Engineer: The target is an HPr-rel-A system PqqD family protein from Gammaproteobacteria.

Target sequence: MDDSERLPRRAVLARLAISESGFVFDPTTGHSFIVNETGLVVLRRLQAGSPMRDLIVTLQDDYDAAPAELERDVLEFVGSLRKLVDAQ

Starting nanobody, numbered sequentially like the target: QVQLVESGGGLVRPGGSLRLSCAASGSTSGIVLMGWYRQAPGKQRELVARITRGGTTDYADSVKGRFTISRDNAKNAVYLQMNSLKPEDTAVYYCNANDLRDMFAEYWGQGTQVTVSS

Here is the predicted structure of the unmutated complex.
């Protein structure tokens, strides 16, 4: 399964209104939620179209974290994010 | 679960120095970002300084050159050295930590008061 099937669609990411405080509003579902500063960094990179590989490389040095562990944690975040923004 | 405990606040005259400390305890293995925020009465909480586990720092413009953040990864602690303090630095200073394993969770200390007054 490639990254395009594991990541949210670009259209879904693009519609999210994201504040500097980590407040996120999805106008399609009407839901809002809060992400922490790390989640905000990840979410903005995904919104800008960053592929998973580039995101992991960018975060690896800053977070001093193994690539496999970063990928697992980002995918867990994305899975939770999909549940919050899921619409047909 | 992560608990953050700040210390080192107090009353100081303009031009003085203080060193804030924040120790993290509990399930700390996933903490990749720690930092200091401050809130003055009637104002919104604002970033002061943050540091990643890899050592990358970011500072608010108002404190650059005066404040230095540092981190002891072995102790899960972060420090803020505050020099050349000004009355406008008066605020409650809060420690914050982010855990890579839960990007919806925020961990905050209870805050430590810094007062800069003549």
């Amino acid at each position: 399964m490639d990254d395009s099937e594991r990541l949210p669609r670009r259209a879904v990411l693009a519609r999210l209104a994201i504040s500097e405080s980590g407040f996120v509003f999805d106008p399609t579902t009407g839901h809002s939620f809060i992400v922490n500063e790390t989640g905000l960094v990840v979410l903005r990179r995904l919104q800008a179209g960053s592929p998973m590989r580039d995101l992991i490389v960018t975060l690896q040095d800053d977070y001093d974290a193994a690539p496999a562990e970063l990928e697992r944690d980002v995918l867990e975040f994305v899975g939770s994010l999909r549940k919050l923004v899921d619409a047909q | 679960q992560v608990q953050l405990v700040e210390s080192g606040g107090g009353l100081v005259r303009p031009g003085g120095s203080l060193r804030l400390s924040c120790a993290a305890s509990g399930s700390t293995s996933g903490i990749v970002l720690m930092g200091w925020y401050r809130q003055a009465p009637g104002k919104q909480r604002e970033l002061v300084a943050r540091i990643t586990r890899g050592g990358t720092t970011d500072y608010a413009d108002s404190v650059k050159g005066r404040f230095t953040i540092s981190r002891d990864n072995a102790k899960n602690a972060v420090y803020l050295q505050m020099n050349s303090l000004k009355p406008e630095d008066t605020a409650v200073y809060y420690c914050n930590a982010n855990d890579l394993r839960d990007m919806f969770a925020e961990y905050w200390g209870q805050g430590t008061q810094v007062t800069v007054s003549s």

Analyst: Every structure and every effect on binding described here comes from computation, not from measurement.

Engineer: What happens with R53S in the binder's CDR2 and R101N in CDR3?

Analyst: Predicted affinity decreases sharply. R53 hydrogen-bonds to the backbone of target Y63 and D64, while R101 only grazes target D73. The mutant cannot be placed reliably, so blame is uncertain, though removing positive charges near acidic residues may hurt. The starting sequence remains the working design.

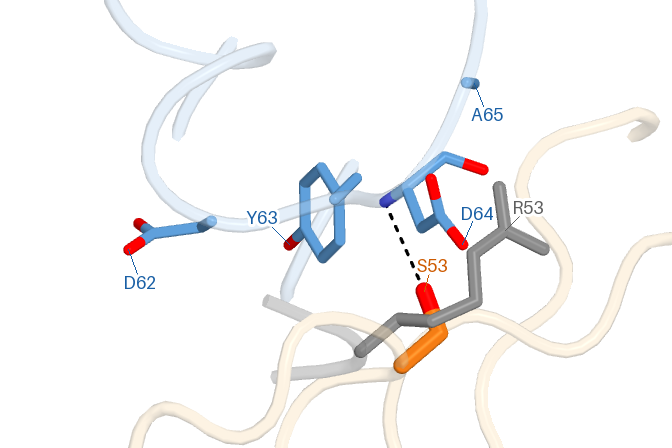
R53S beside target D62, Y63 and D64, with the old side chain gray, the new one orange and target residues blue. In every panel, a dashed line is a polar contact in that particular model; the text goes by what most predictions agree on, which may be fewer bonds.

Engineer: How about T56D in CDR2 with E106A in CDR3?

Analyst: The modelled interface deteriorates badly, and neither is kept. T56 hydrogen-bonds to target D62, which an aspartate might repel, and E106 rests against target N36. With no dependable structure for the mutant, the cause stays open.

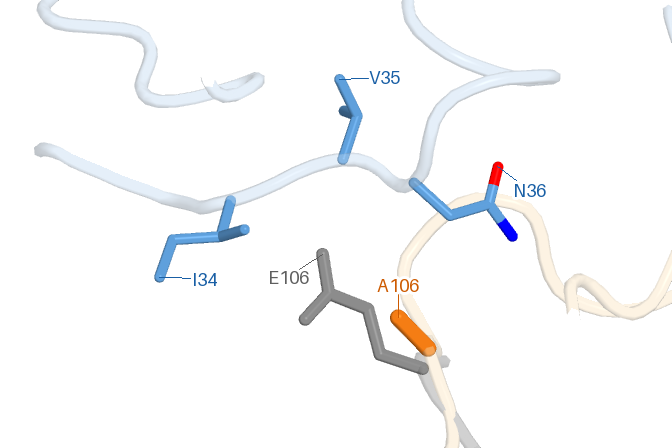
E106A near target I34, V35 and N36.

Engineer: And L100I with A105E, both in CDR3?

Analyst: This pair is expected to enhance affinity and enters the working design. Isoleucine sits against target Y63, L70 and D73 just as leucine does, and position 105 keeps its backbone hydrogen bond to target N36. The unchanged contacts explain neither the gain nor which replacement supplies it.

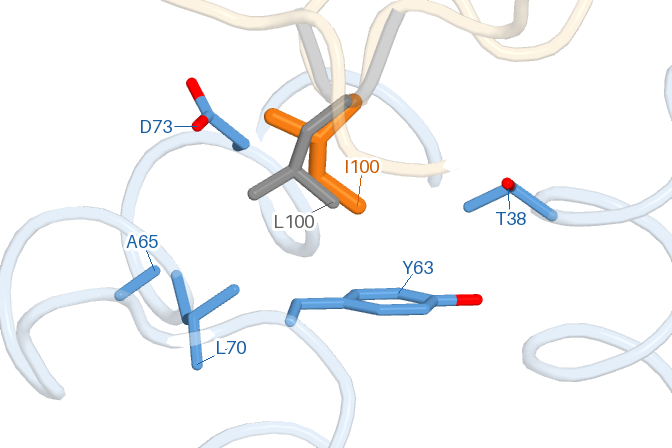
L100I among target Y63, L70 and D73.

Engineer: What does T52V do in CDR2?

Analyst: Predicted affinity decreases, so threonine stays. Valine is similar in shape and still touches target D62 and Y63, but the hydrogen bond to the D62 backbone disappears, as does binder T56's bond to D62. The threonine hydroxyl probably helps position this loop.

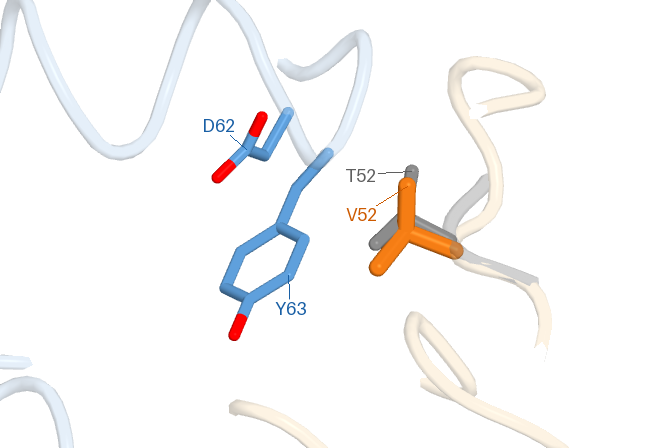
T52V beside target D62 and Y63.

Engineer: What about F104Y in CDR3?

Analyst: It is expected to reduce affinity and is dropped. Both rings lie against target F33, V35, F77, S80 and L84, and tyrosine adds hydrogen bonds to the backbone of F77 and L81. In this largely hydrophobic pocket, those bonds may not repay the cost of stripping water from a hydroxyl.

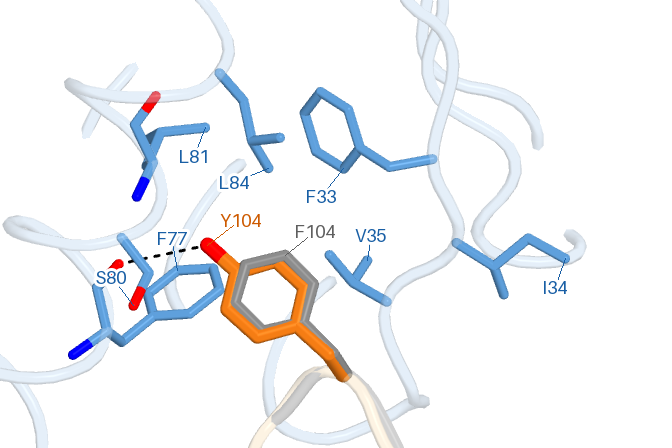
F104Y among target F33, V35, F77, S80, L81 and L84.

Engineer: Suppose the binder gets E105K.

Analyst: The modelled interface improves, and K105 joins the working design. Either residue hydrogen-bonds to target N36 through its own backbone, so the contacts offer no explanation. Lysine may suit the acidic binding surface better through longer-range electrostatics.

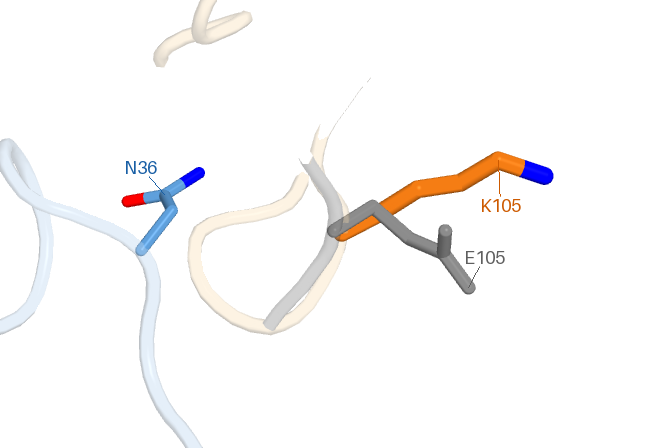
E105K next to target N36.

Engineer: How do I100H and F104W fare together?

Analyst: Predicted affinity decreases steeply, and both are discarded. I100 lies against target Y63 and L70, and F104 occupies the pocket around target F77. Histidine is more polar and tryptophan bulkier, so either could fit poorly, but the mutant's position is too uncertain to tell.

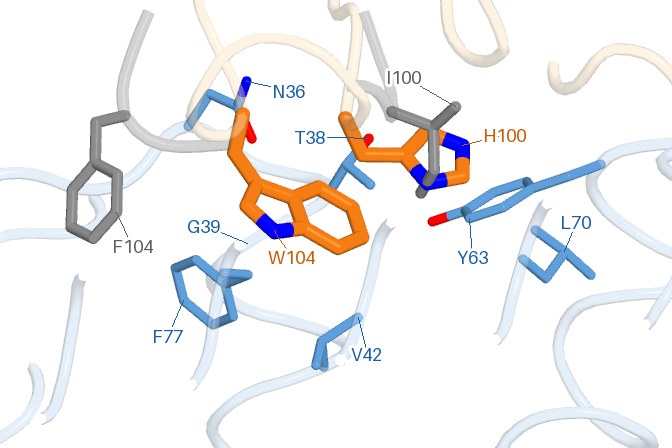
I100H and F104W laid onto the earlier design's pose, with target T38, V42, Y63, L70 and F77.

Engineer: What comes of N98D with E106Q in CDR3?

Analyst: Predicted affinity increases, and the working design takes both. D98 preserves asparagine's hydrogen bonds to target T38 and the backbone of E37 and T38, and now also rests against E37. Aspartate is well suited to accepting such bonds at the start of a helix. Q106 keeps the contact with target N36, adds I34, and hydrogen-bonds to the backbone of S21 and V35, perhaps because its amide can donate where glutamate cannot. Binder F104 also reaches target L81. The credit cannot be divided between the replacements.

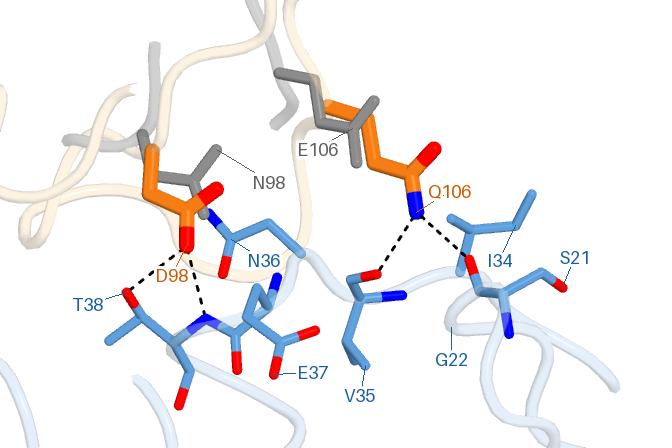
N98D and E106Q with target S21, I34, V35, N36, E37 and T38.

Engineer: And R50Q in CDR2 with D102N in CDR3?

Analyst: Predicted affinity is essentially unchanged, so the working design stands. Glutamine gives up R50's salt bridge and only brushes target E37, while N102 retains the backbone hydrogen bond to target N36. Either the salt bridge matters little or D102N offsets its loss.

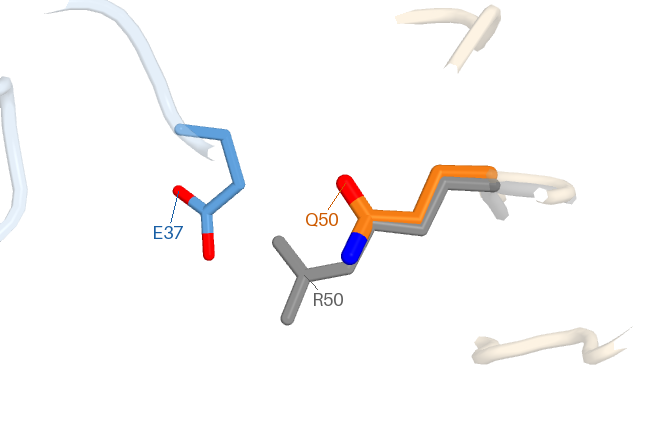
R50Q beside target E37.

Engineer: What if CDR3 carries D98H and M103F?

Analyst: The modelled interface deteriorates severely, and neither carries forward. D98 bonds to target E37 and T38, while M103 nestles among target T38, G39, V42, V74 and F77. Rigid rings may not fit where a short acid and a flexible methionine do, although no trustworthy structure emerges to show it.

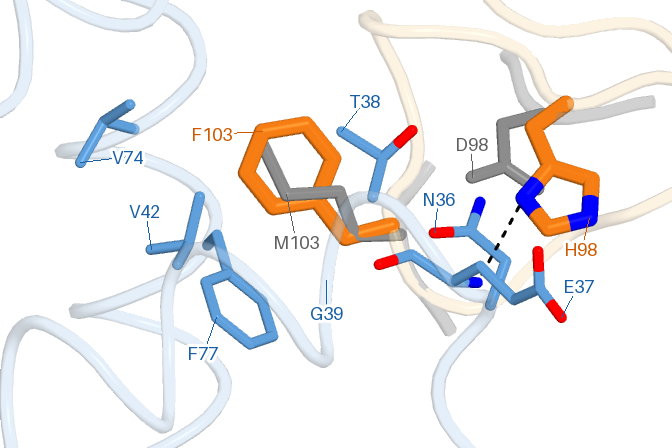
D98H and M103F with target N36, E37, T38, V42, V74 and F77.

Engineer: How does CDR2 respond to T52D and G54P?

Analyst: They are expected to reduce affinity greatly and are left out. Positions 52, 54 and 56 all lose their hydrogen bonds to target D62. D52 hardly reaches that residue, possibly through charge repulsion, and P54 touches it but lacks the backbone NH that glycine can donate.

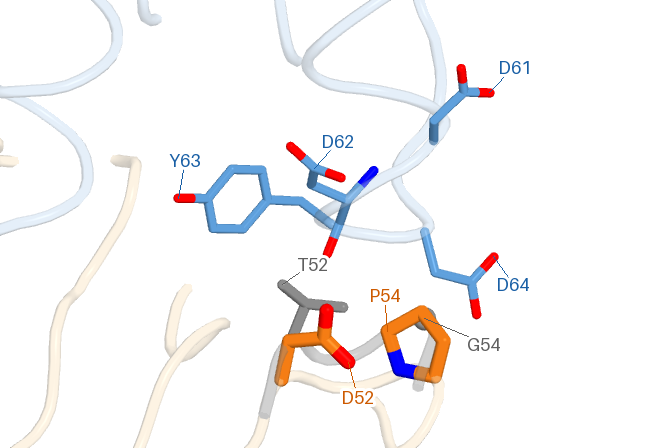
T52D and G54P near target D61, D62, Y63 and D64.

Engineer: What about I100F with K105E?

Analyst: A large decrease in predicted affinity rules this mutant out. F100 keeps target L70 and D73 but trades Y63 for E69, suggesting the ring sits differently. E105 retains its backbone bond to target N36 yet undoes an earlier gain. Binder F104 also loses target L81, and Q106 loses target S21 and I34.

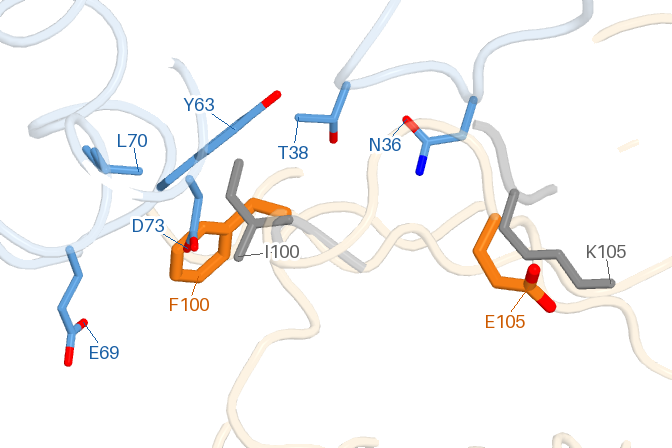
I100F and K105E with target N36, Y63, E69, L70 and D73.

Engineer: And R53H together with D102L?

Analyst: The modelled interface deteriorates markedly, so both are set aside. L102 maintains the backbone bond to target N36, but H53 loses arginine's bond to the target Y63 backbone and merely grazes D62. Binder G54 and T56 release D62, and T52 leaves Y63. The damage centres on CDR2, which suggests R53H without isolating it.

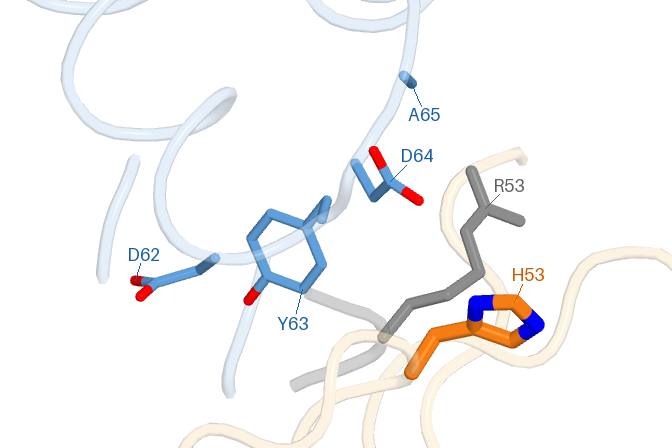
R53H near target D62, Y63 and D64.

Engineer: What does D98N do alongside F104Y?

Analyst: Predicted affinity decreases, leaving the working design as it is. N98 keeps its hydrogen bonds but no longer rests against target E37. Y104 again bonds to the backbone of target F77 and L81, giving up close packing with L81, and binder Q106 loses target S21 and I34. Since F104Y is unfavorable alone, D98N need not be responsible.

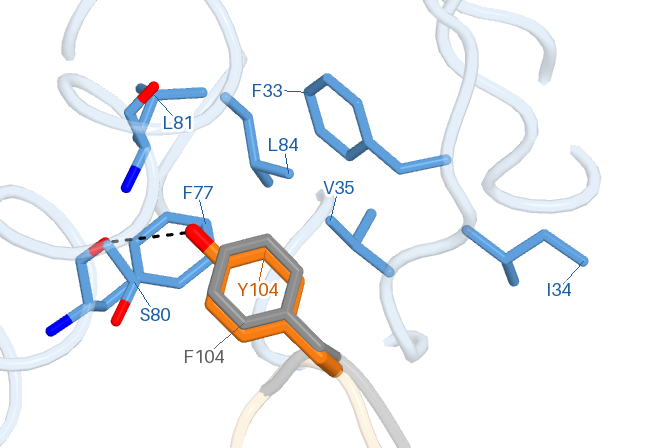
F104Y with target F33, V35, F77, L81 and L84.

Engineer: How about R53I with I100F?

Analyst: This combination is expected to reduce affinity drastically and is not adopted. Isoleucine cannot supply a side-chain hydrogen bond to the target Y63 backbone, and phenylalanine may be too large where I100 meets target Y63 and L70. Both ideas are tentative, because the mutant's placement is unreliable.

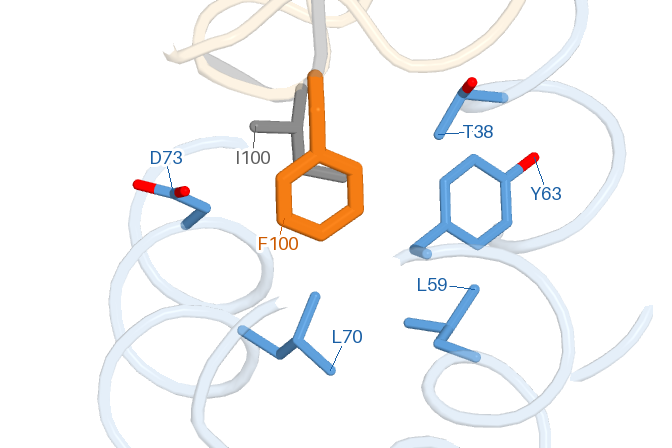
I100F near target T38, Y63, L70 and D73.

Engineer: What is the effect of Q106Y?

Analyst: The modelled interface deteriorates, and glutamine stays. Tyrosine preserves the bonds to the backbone of target S21 and V35, still touches I34 and N36, and adds packing with V35. However, binder F104 loses target L81, so the larger ring may disturb how the nearby phenylalanine is seated.

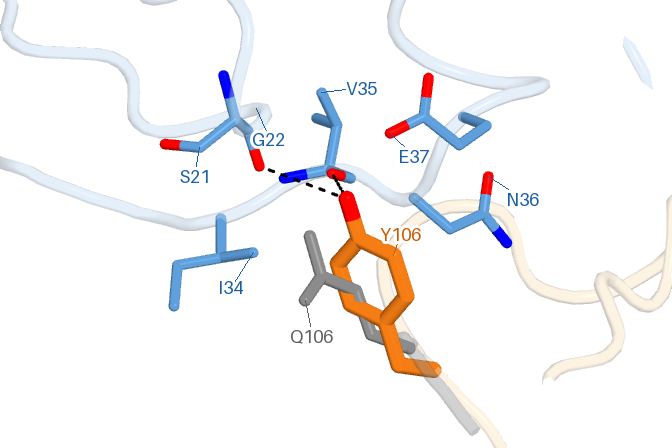
Q106Y with target S21, I34, V35 and N36.

Engineer: And L33Y in CDR1 with R50F?

Analyst: Predicted affinity decreases substantially, and neither is retained. Y33 keeps leucine's contact with target E37 and adds Y63, but F50 loses the salt bridge and makes no lasting contact. Binder D98 leaves E37 and T52 leaves Y63, outweighing, it seems, new CDR3 contacts with target N36, T38 and D73. The R50Q mutant tolerates losing that bridge, so aromatic bulk is a likelier cause.

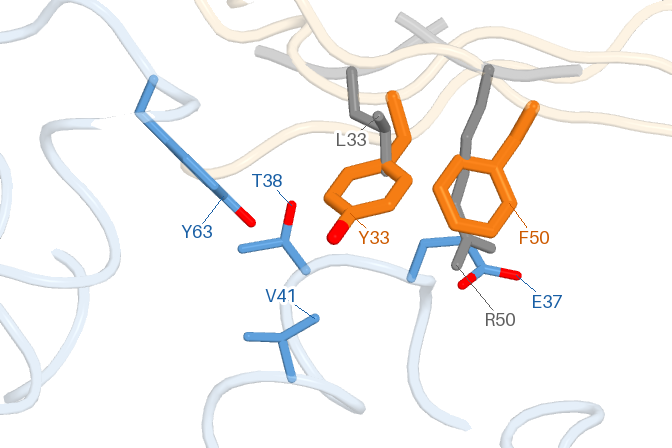
L33Y and R50F near target E37, T38 and Y63.

Engineer: What happens with V32A in CDR1?

Analyst: The modelled interface deteriorates heavily, so valine remains. Alanine still touches target Y63, and binder D99 gains a backbone bond to target N36. But binder T52 loses Y63 and its bond to the D62 backbone, and R50 no longer packs against target E37. Valine's extra bulk probably braces CDR2.

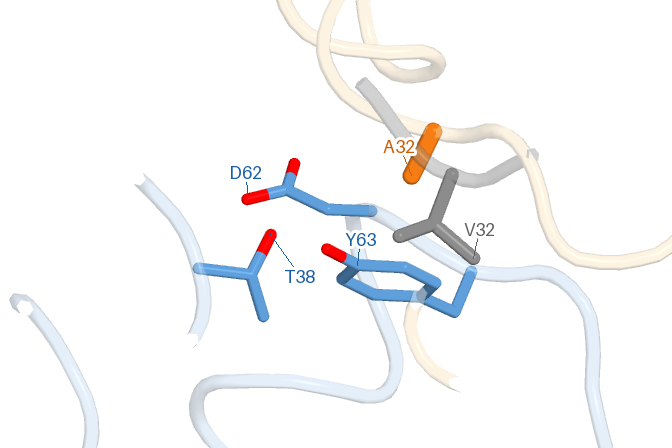
V32A near target T38, D62 and Y63.

Engineer: Which design comes out best overall?

Analyst: The one carrying N98D, L100I, A105K and E106Q, all in CDR3. Its predicted affinity is far higher than at the start, and its interface is modelled with confidence.

Final sequence: QVQLVESGGGLVRPGGSLRLSCAASGSTSGIVLMGWYRQAPGKQRELVARITRGGTTDYADSVKGRFTISRDNAKNAVYLQMNSLKPEDTAVYYCNADDIRDMFKQYWGQGTQVTVSS

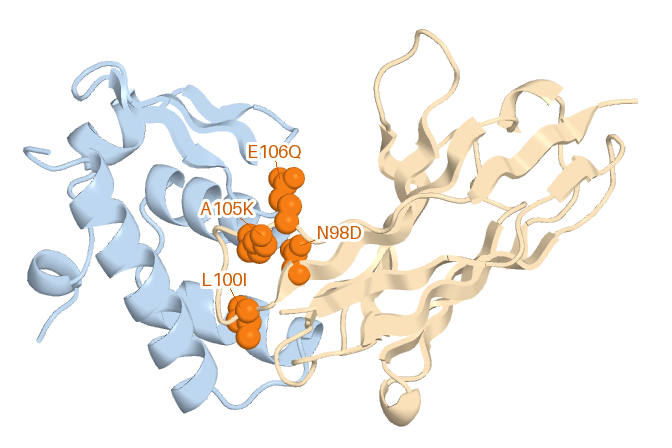
The final complex, with the target pale blue, the binder pale orange and side chains that differ from the start as orange spheres.

Engineer: What does this target want from a binder?

Analyst: The predictions favor a CDR3 with closely fitted hydrophobic side chains: isoleucine at 100 against target Y63 and L70, methionine at 103 among target V42, V74 and F77, and phenylalanine at 104 between target F33, F77, L81 and L84. Around these they favor backbone bonds to target N36, aspartate at 98 facing target E37 and T38, lysine over glutamate at 105, and glutamine at 106 reaching target S21 and V35.

At target D62 and Y63, they favor binder V32 as support and hydrogen bonds from T52, R53, G54 and T56. The R50 salt bridge looks more negotiable.

They argue against shrinking V32, removing the T52 hydroxyl, or placing tyrosine at 104 or 106, even when it adds contacts. Acids facing target D62, proline at 54, and rings at 33, 50, 53, 98, 100 or 103 also look risky, though that evidence comes only from paired replacements.